# Shaping a nanobody against ribonuclease VapC

The target, bacterial ribonuclease VapC: MGRAVPGDPVGDLILVDTSAYFALVDKSDRHHSSAVAFIRSNIVLLATTDLTLVETLNLVRARLGHSHAVRLGRQLLNPALTTVLKVSDEDMAQGWRLFQRYLDKDFSFTDCTSFALMERLRITTAFAFDLHFHQYGRFTIVP

The starting binder, a nanobody: EVQLVESGGGVVQPGGSLRLSCVASRIISRLKLVAWYRQTPGNQRDWLATIFTTGRTDYADSVKGRFTVSRDNAKNTVYLQMNSLRPEDTALYYCRDDTNDYWGQGTLVTVSS

In silico complex, binder last:
């Protein structure tokens, strides 16, 4: 269990990326065991963005089928179970600037909006398995 | 439609205190992630403090130790307690629902002798 120090600017919130949701849902994903182990041991609140939610449900539907997407969607679209943060207009604008800036990175626009939102809200930790969050280099990546 | 209403602004002498309130309308069933900002004419809004559903708080260096953010979930309300006020704290103060990206209308704080 992590305990926040008084006055510490590090948030107690972890932002969940599409790659982590996919790893949790797809038992054949090479990161599945790691994703499940992290969730079982985690006591920190988890959130995602509305754009990540859309990307995740579309990906799960395309790769794993409608029933998997509906099951995950019931969880993500329930405010009692999942905190979904709205990507603001300023996050969109900053995400667009980041998307243009990193010519040699394969960042999706969704990634860039997540980076912008995390920096604005001072969220320092992401639950992710793709290289993009590491490549951006501003966040702690779990597990 | 109005989603957030700030109140509690006013005129206070240097060294004084004020408590601002941010009340969510019925459209927002529960405030989760809420921040306070302030703005002086001709400048961007400056982030001051954030409070999470858990009660975790985070502060800008400029106000740390003087301002305290708190919440009352039963009233769906977030507060900003401002102590040791200085003339440079004079500004329009906004609450923001960072979960849903709503802004209040602002409440004016003037610190002057």
């Amino acid at each position: 269990m992590g305990r926040a120090v008084p006055g510490d600017p590090v948030g107690d919130l972890i932002l969940v990326d599409t790659s982590a949701y996919f790893a949790l849902v797809d038992k054949s994903d090479r990161h599945h065991s790691s994703a499940v182990a992290f969730i079982r041991s985690n006591i920190v609140l988890l959130a995602t963005t509305d754009l990540t939610l859309v990307e995740t449900l579309n990906l799960v539907r395309a790769r794993l089928g409608h029933s998997h997407a509906v099951r995950l969607g019931r969880q993500l679209l329930n405010p009692a179970l999942t905190t979904v943060l709205k990507v603001s207009d300023e996050d969109m604008a900053q995400g667009w600037r980041l998307f243009q800036r990193y010519l040699d990175k394969d960042f999706s626009f969704t990634d860039c909006t997540s980076f912008a939102l995390m920096e604005r809200l001072r969220i320092t930790t992401a639950f992710a398995f793709d290289l993009h969050f590491h490549q951006y280099g501003r966040f702690t990546i779990v597990p | 439609e109005v989603q957030l209403v700030e109140s509690g602004g006013g005129v206070v002498q240097p060294g004084g205190s004020l408590r601002l309130s941010c009340v969510a309308s019925r459209i927002i069933s529960r405030l989760k992630l809420v921040a306070w900002y302030r703005q002086t004419p001709g400048n961007q809004r400056d982030w001051l403090a954030t409070i999470f559903t858990t009660g975790r708080t985070d502060y800008a260096d400029s106000v740390k130790g003087r301002f305290t953010v708190s919440r009352d979930n039963a009233k769906n309300t977030v507060y900003l307690q401002m102590n040791s006020l200085r003339p440079e704290d004079t500004a329009l103060y906004y609450c923001r629902d960072d979960t849903n990206d709503y802004w209040g209308q602002g409440t004016l704080v003037t610190v002057s002798s």

Residues are numbered sequentially along each chain, not by an antibody scheme. Every complex here is a computed model, and every binding outcome is a prediction rather than a measurement.

The site on the target mixes hydrophobic residues, including Leu85 and Leu121, with charged ones: Asp12, Lys86, Glu90, Arg120 and Arg122. The nanobody meets it with all three binding loops, CDR1, CDR2 and CDR3, and with part of its framework. Each mutant is made from the best design so far and compared with it, and all mutations are in the binder.

## CDR3, CDR2 and the target's charged residues

Q: What happens on mutating aspartate 101 to phenylalanine, in CDR3?

A: This is expected to hurt badly. Binder Asp101 rests against target Lys86 and Ser88, polar neighbours that suit a small acidic side chain. With Phe101, the model finds no reliable placement for the binder, so its contacts cannot be interpreted. The starting design stays.

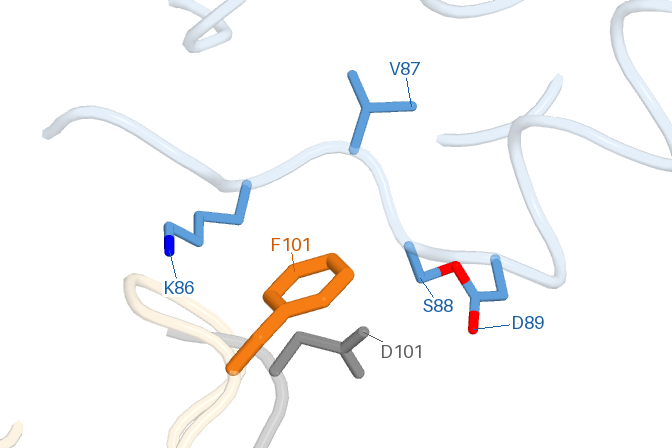
Aspartate 101 to phenylalanine, with the old side chain in gray, the new one in orange, and target residues, including Lys86 and Ser88, in blue. Dashes in these pictures mark polar contacts in a single prediction; some don't hold up in repeat predictions, and the text doesn't count them.

Q: What about phenylalanine 52 to isoleucine in CDR2, together with aspartate 98 to asparagine in CDR3?

A: The pair is expected to help, and both mutations are carried forward. Phe52 lies against target Leu13, whereas Ile52 has no consistent partner. Asn98 replaces a salt bridge to target Arg120 with a hydrogen bond and still leans on target Leu121. These contacts do not explain the gain, and neither mutation can take the credit alone.

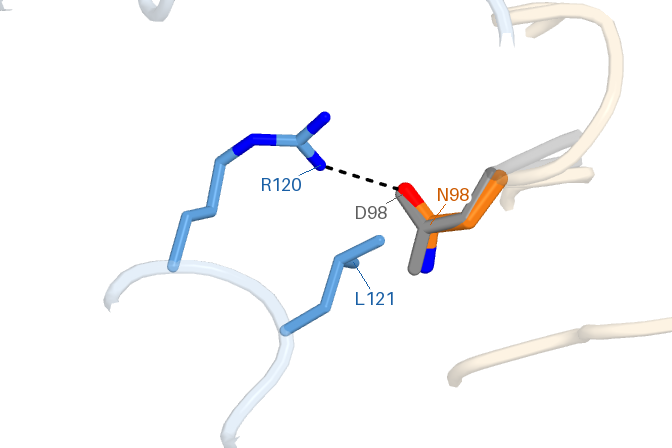
Aspartate 98 to asparagine, beside target Arg120 and Leu121.

Q: How does aspartate 58 to asparagine, in CDR2, fare?

A: It is expected to hurt. In the best design so far, Asp58 sits against target Val10. The neutral amide only grazes target Pro9, Val10 and Gly11, and the binder shifts position, so Asp58 stays.

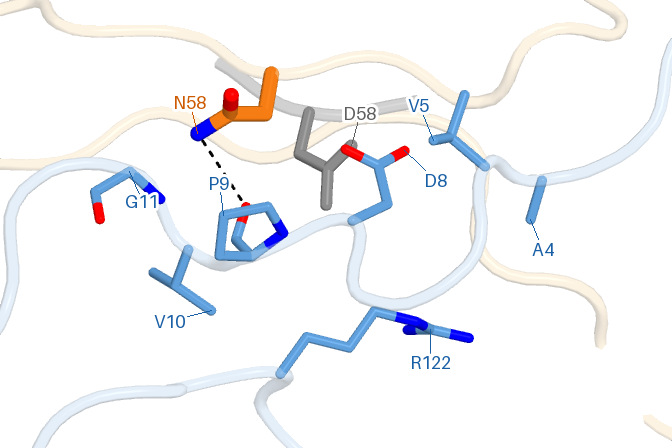
Aspartate 58 to asparagine, near target Pro9, Val10, Gly11 and Arg122.

Q: And aspartate 58 to glutamine?

A: This is expected to make little difference, and it is not kept. Gln58 gives up target Val10 and just brushes target Pro9 and Arg122. Both amides remove the negative charge, so charge loss alone seems unlikely to explain the asparagine result.

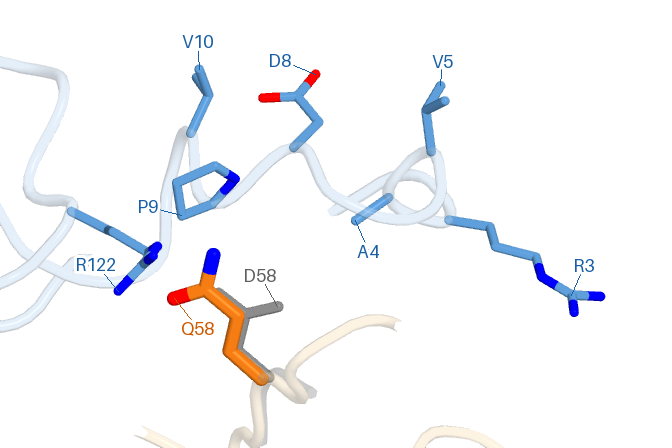
Aspartate 58 to glutamine, near target Pro9, Val10 and Arg122.

Q: What comes of threonine 57 to leucine in CDR2, plus arginine 96 to lysine in CDR3?

A: Together they are expected to hurt a great deal. Neither residue at position 57 holds a lasting target contact. Arg96 forms a salt bridge with target Glu90 despite lying near the positive target Arg120. Lys96 loses the bridge but keeps that repulsive neighbour, and the binder moves. Lysine's shorter reach is a plausible cause, though Leu57 may contribute.

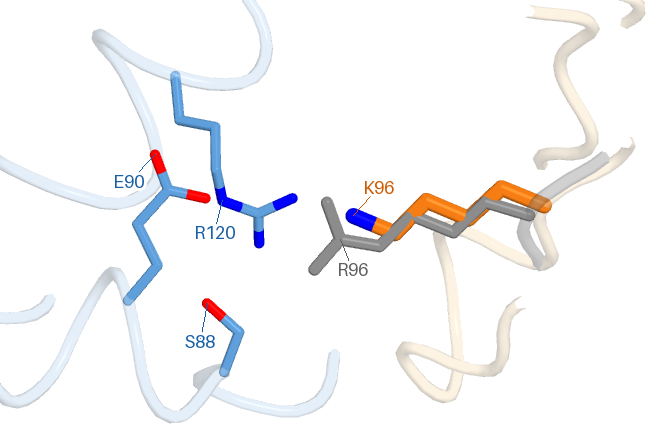
Arginine 96 to lysine, with target Ser88, Glu90 and Arg120.

Q: What does arginine 56 to serine do in CDR2?

A: It is expected to help, and this mutant becomes the best design so far. The salt bridge from Arg56 to target Asp12 gives way to a hydrogen bond from Ser56. Serine may satisfy the same partner without the cost of immobilizing a long, charged side chain and stripping away its water.

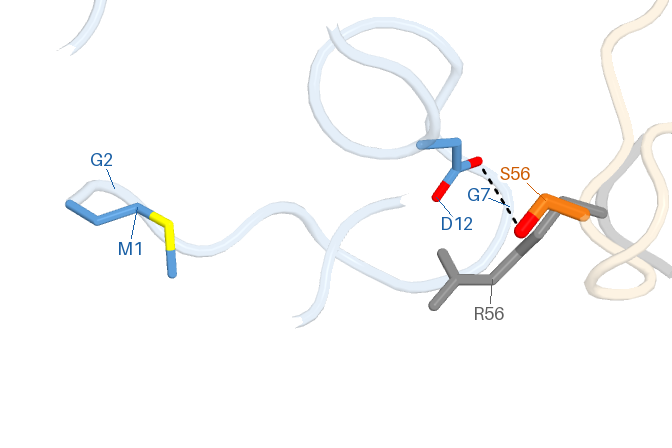
Arginine 56 to serine, with target Gly7 and Asp12.

## Around the target's leucines

Q: How about lysine 32 to phenylalanine, in CDR1?

A: No real change is expected. Lys32 hydrogen bonds to the backbone of target Pro79 and touches target Thr83. Phe32 instead nestles among target Leu13, Leu45, Thr83 and Leu85, while binder Thr54 gains contact with target Leu45. The added packing may merely offset the lost hydrogen bond. Lys32 stays.

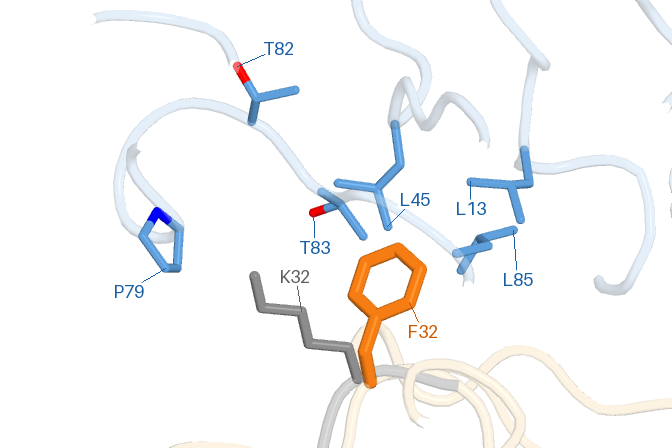
Lysine 32 to phenylalanine, among target Leu13, Leu45, Pro79, Thr83 and Leu85.

Q: What if CDR3 takes both asparagine 98 to phenylalanine and threonine 99 to methionine?

A: This mutant is expected to hurt severely. Phe98 contacts target Val10 and Leu121 but loses the hydrogen bond to target Arg120. Met99 lies against target Leu85 and Lys86, without Thr99's backbone hydrogen bond to the latter.

The binder also shifts. Its Trp47 and Ile52 reach target Pro9 and Leu45, respectively, but its Leu33 leaves target Leu121, and its Trp47 and Asp58 leave target Arg122. Hydrophobic contact seems a poor replacement for hydrogen bonds that may position the loop.

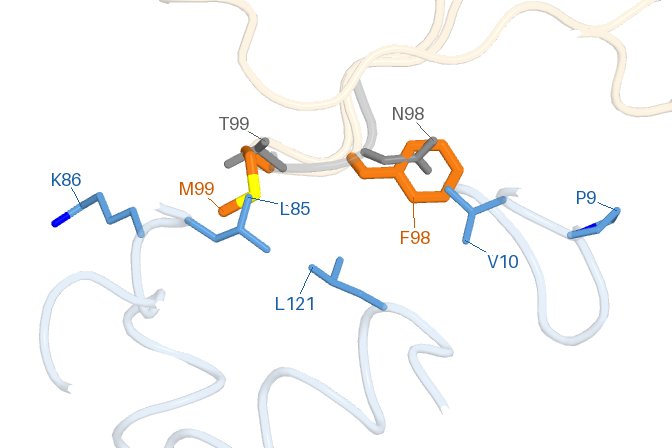
Asparagine 98 to phenylalanine and threonine 99 to methionine, with the old binder overlaid on the new pose, near target Val10, Leu85, Lys86 and Leu121.

## CDR2 and the target's N-terminal loop

Q: What is the effect of serine 56 to aspartate?

A: The mutation is expected to hurt. Ser56 hydrogen bonds to target Asp12, whereas Asp56 puts one negative charge beside another. Repulsion is the likely reason, and serine stays.

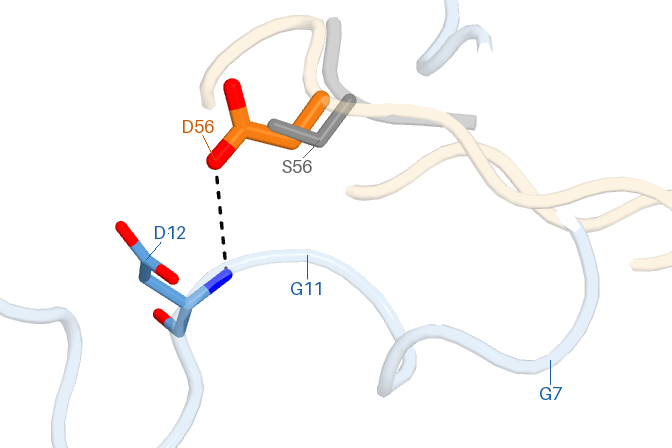
Serine 56 to aspartate, with target Gly7, Gly11 and Asp12.

Q: How do aspartate 58 to lysine and asparagine 98 to leucine fare together?

A: They are expected to hurt heavily. In the best design so far, Asp58 touches target Pro9 and forms a salt bridge with target Arg122, while Asn98 hydrogen bonds to target Arg120. Lys58 only skims target Asp8 and Asp12, and Leu98 hardly reaches target Leu85 and Leu121. The binder moves, separating its Leu33 from target Leu121 and its Asp101 from target Lys86. Either mutation, or both, could be responsible.

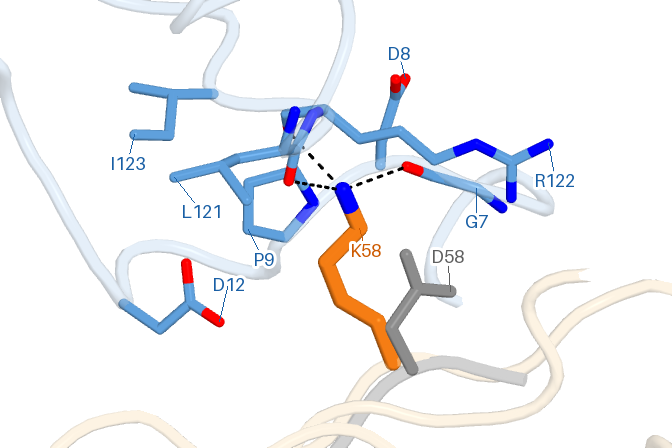
Aspartate 58 to lysine, near target Asp8, Pro9, Asp12 and Arg122.

Q: What about aspartate 58 to glycine?

A: Glycine is expected to help, and it is carried forward. Gly58 gives up target Pro9 and the salt bridge to target Arg122, making only faint contact with target Asp8. The gains lie elsewhere: binder Trp47 meets target Gly7, binder Ile52 meets target Val10, and binder Tyr59 forms a backbone-to-backbone hydrogen bond with target Asp8. Removing the side chain probably lets the target's loop settle closer.

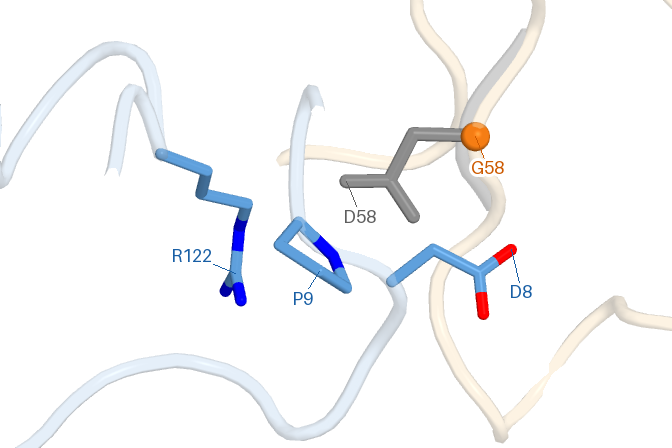
Aspartate 58 to glycine, with target Asp8, Pro9 and Arg122.

Q: What follows from threonine 50 to arginine, also in CDR2?

A: It is expected to hurt greatly. Thr50 scarcely reaches target Val10. Arg50 presses against it, forms a salt bridge with target Asp12 and hydrogen bonds to the backbones of target Leu121 and Arg122. But the binder is displaced, and its Trp47, Ile52 and Tyr59 lose the contacts gained with Gly58. One well-connected side chain apparently costs more in overall fit than it adds.

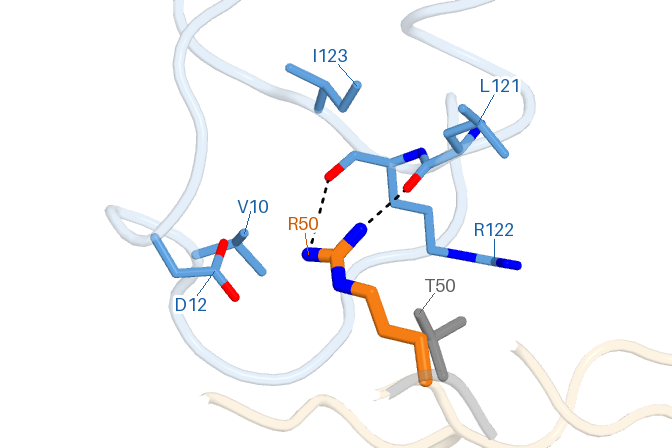
Threonine 50 to arginine, with target Val10, Asp12, Leu121 and Arg122.

## The surfaces around target Leu85, Lys86 and Asp12

Q: What happens with leucine 33 to tryptophan, in CDR1?

A: This is expected to hurt badly. Leu33 fits against target Leu85 and Leu121, a natural hydrophobic match. With Trp33 there is no trustworthy model of the complex. The ring may be too bulky, but there are no dependable contacts to confirm it.

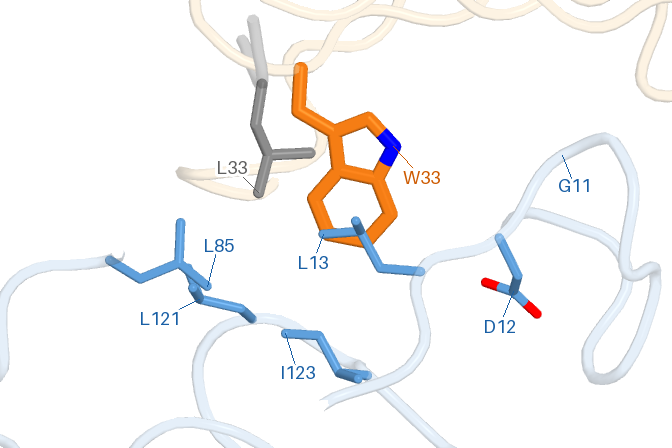
Leucine 33 to tryptophan, near target Leu13, Leu85 and Leu121.

Q: And threonine 99 to tryptophan, in CDR3?

A: Tryptophan is expected to hurt severely here too. Thr99 lies against target Leu85 and pairs its backbone with that of target Lys86. The mutant's placement is uncertain, perhaps because a large ring prevents the backbones from approaching closely.

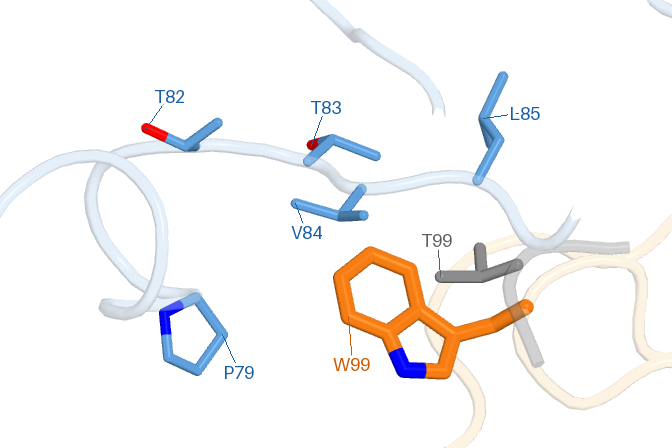
Threonine 99 to tryptophan, near target Thr83, Val84 and Leu85.

Q: What about threonine 53 to leucine in CDR2, with aspartate 101 to serine in CDR3?

A: The combination is expected to hurt a great deal. Thr53's light touch on target Leu45 disappears with leucine, and Ser101 only brushes target Lys86 and Ser88, where aspartate sits snugly. The earlier phenylalanine result casts suspicion on position 101, but this mutant cannot separate the two effects.

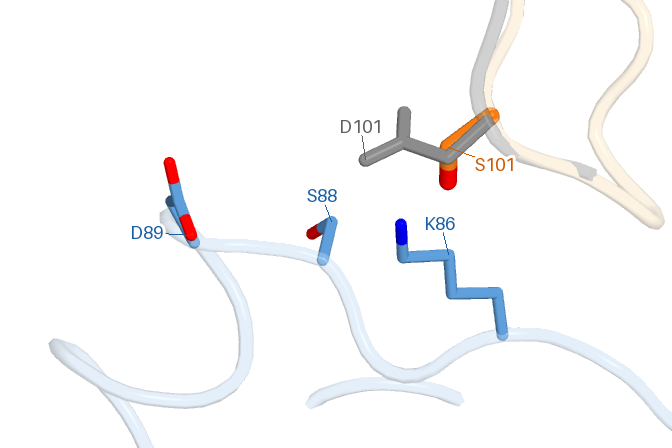
Aspartate 101 to serine, with target Lys86, Ser88 and Asp89.

Q: How does serine 56 to tyrosine fare?

A: It is expected to hurt. Tyr56 spreads across target Val10, Gly11 and Asp12 and hydrogen bonds to the backbones of target Pro9 and Gly11, but it loses serine's hydrogen bond to target Asp12. Alongside the arginine and aspartate results, this suggests a preference for a small, neutral hydrogen bond donor.

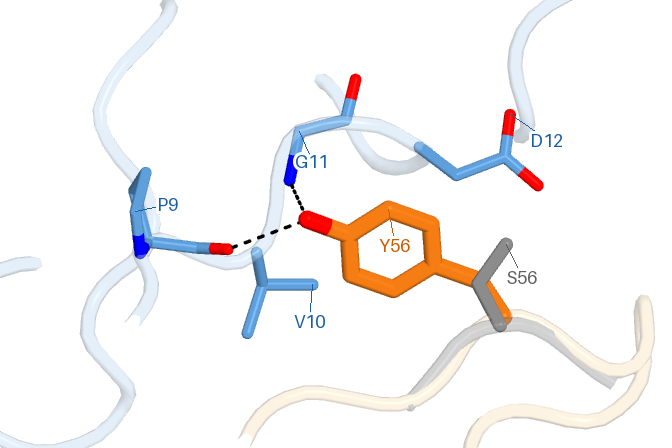
Serine 56 to tyrosine, with target Pro9, Val10, Gly11 and Asp12.

Q: What does aspartate 101 to leucine do?

A: Leucine is expected to hurt greatly. It keeps aspartate's contacts with target Lys86 and Ser88, yet binder Arg96 loses its salt bridge to target Glu90. Asp101 may therefore help organize the nearby charges, a role that phenylalanine and serine would also fill poorly.

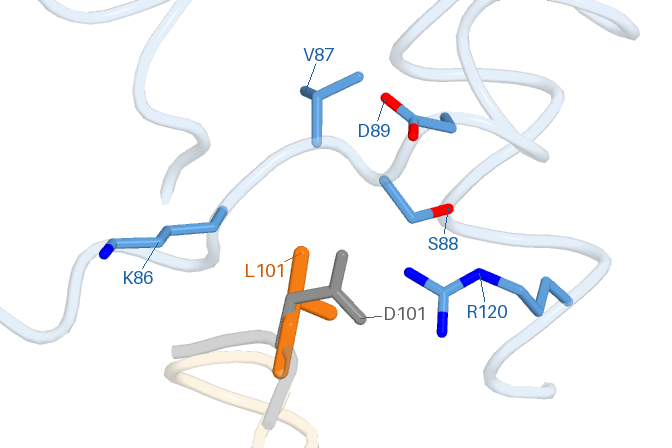
Aspartate 101 to leucine, with target Lys86, Ser88 and Arg120.

## The whole interface

The best design overall carries phenylalanine 52 to isoleucine, arginine 56 to serine, aspartate 58 to glycine and aspartate 98 to asparagine. Together these are expected to help greatly relative to the start, and the interface is modelled with confidence.

Its sequence: EVQLVESGGGVVQPGGSLRLSCVASRIISRLKLVAWYRQTPGNQRDWLATIITTGSTGYADSVKGRFTVSRDNAKNTVYLQMNSLRPEDTALYYCRDNTNDYWGQGTLVTVSS

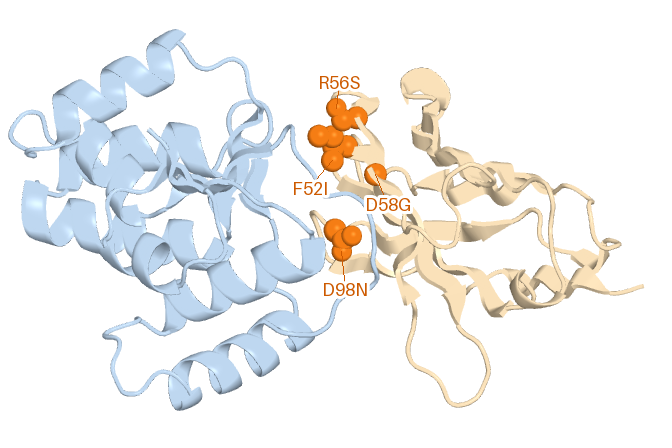
The final complex, with the target in pale blue, the binder in pale orange and side chains that differ from the start as orange spheres.

Along the target's N-terminal loop, the predictions favor leaving room. Binder Gly58 appears to let Trp47, Ile52 and Tyr59 engage that loop, and small, neutral Ser56 suits target Asp12. The framework joins in, with binder Asp61 pairing backbones with target Pro6 and binder Lys64 forming a salt bridge with target Asp8.

Against target Leu85 and Leu121, they favor modest side chains, namely binder Leu33 and Thr99, while position 32 accepts either lysine or phenylalanine. In CDR3 they also favor polar partners: Arg96 for target Glu90, Asn98 for target Arg120, and Asp101 beside target Lys86 and Ser88. The evidence for positions 52, 96 and 98 comes only from paired mutations.

The predictions disfavor tryptophan at binder position 33 or 99, arginine at 50, aspartate or tyrosine at 56, asparagine at 58 and hydrophobic replacements at 101. Above all, they favor side chains that preserve the fit of their neighbours, even when a larger one would touch more of the target.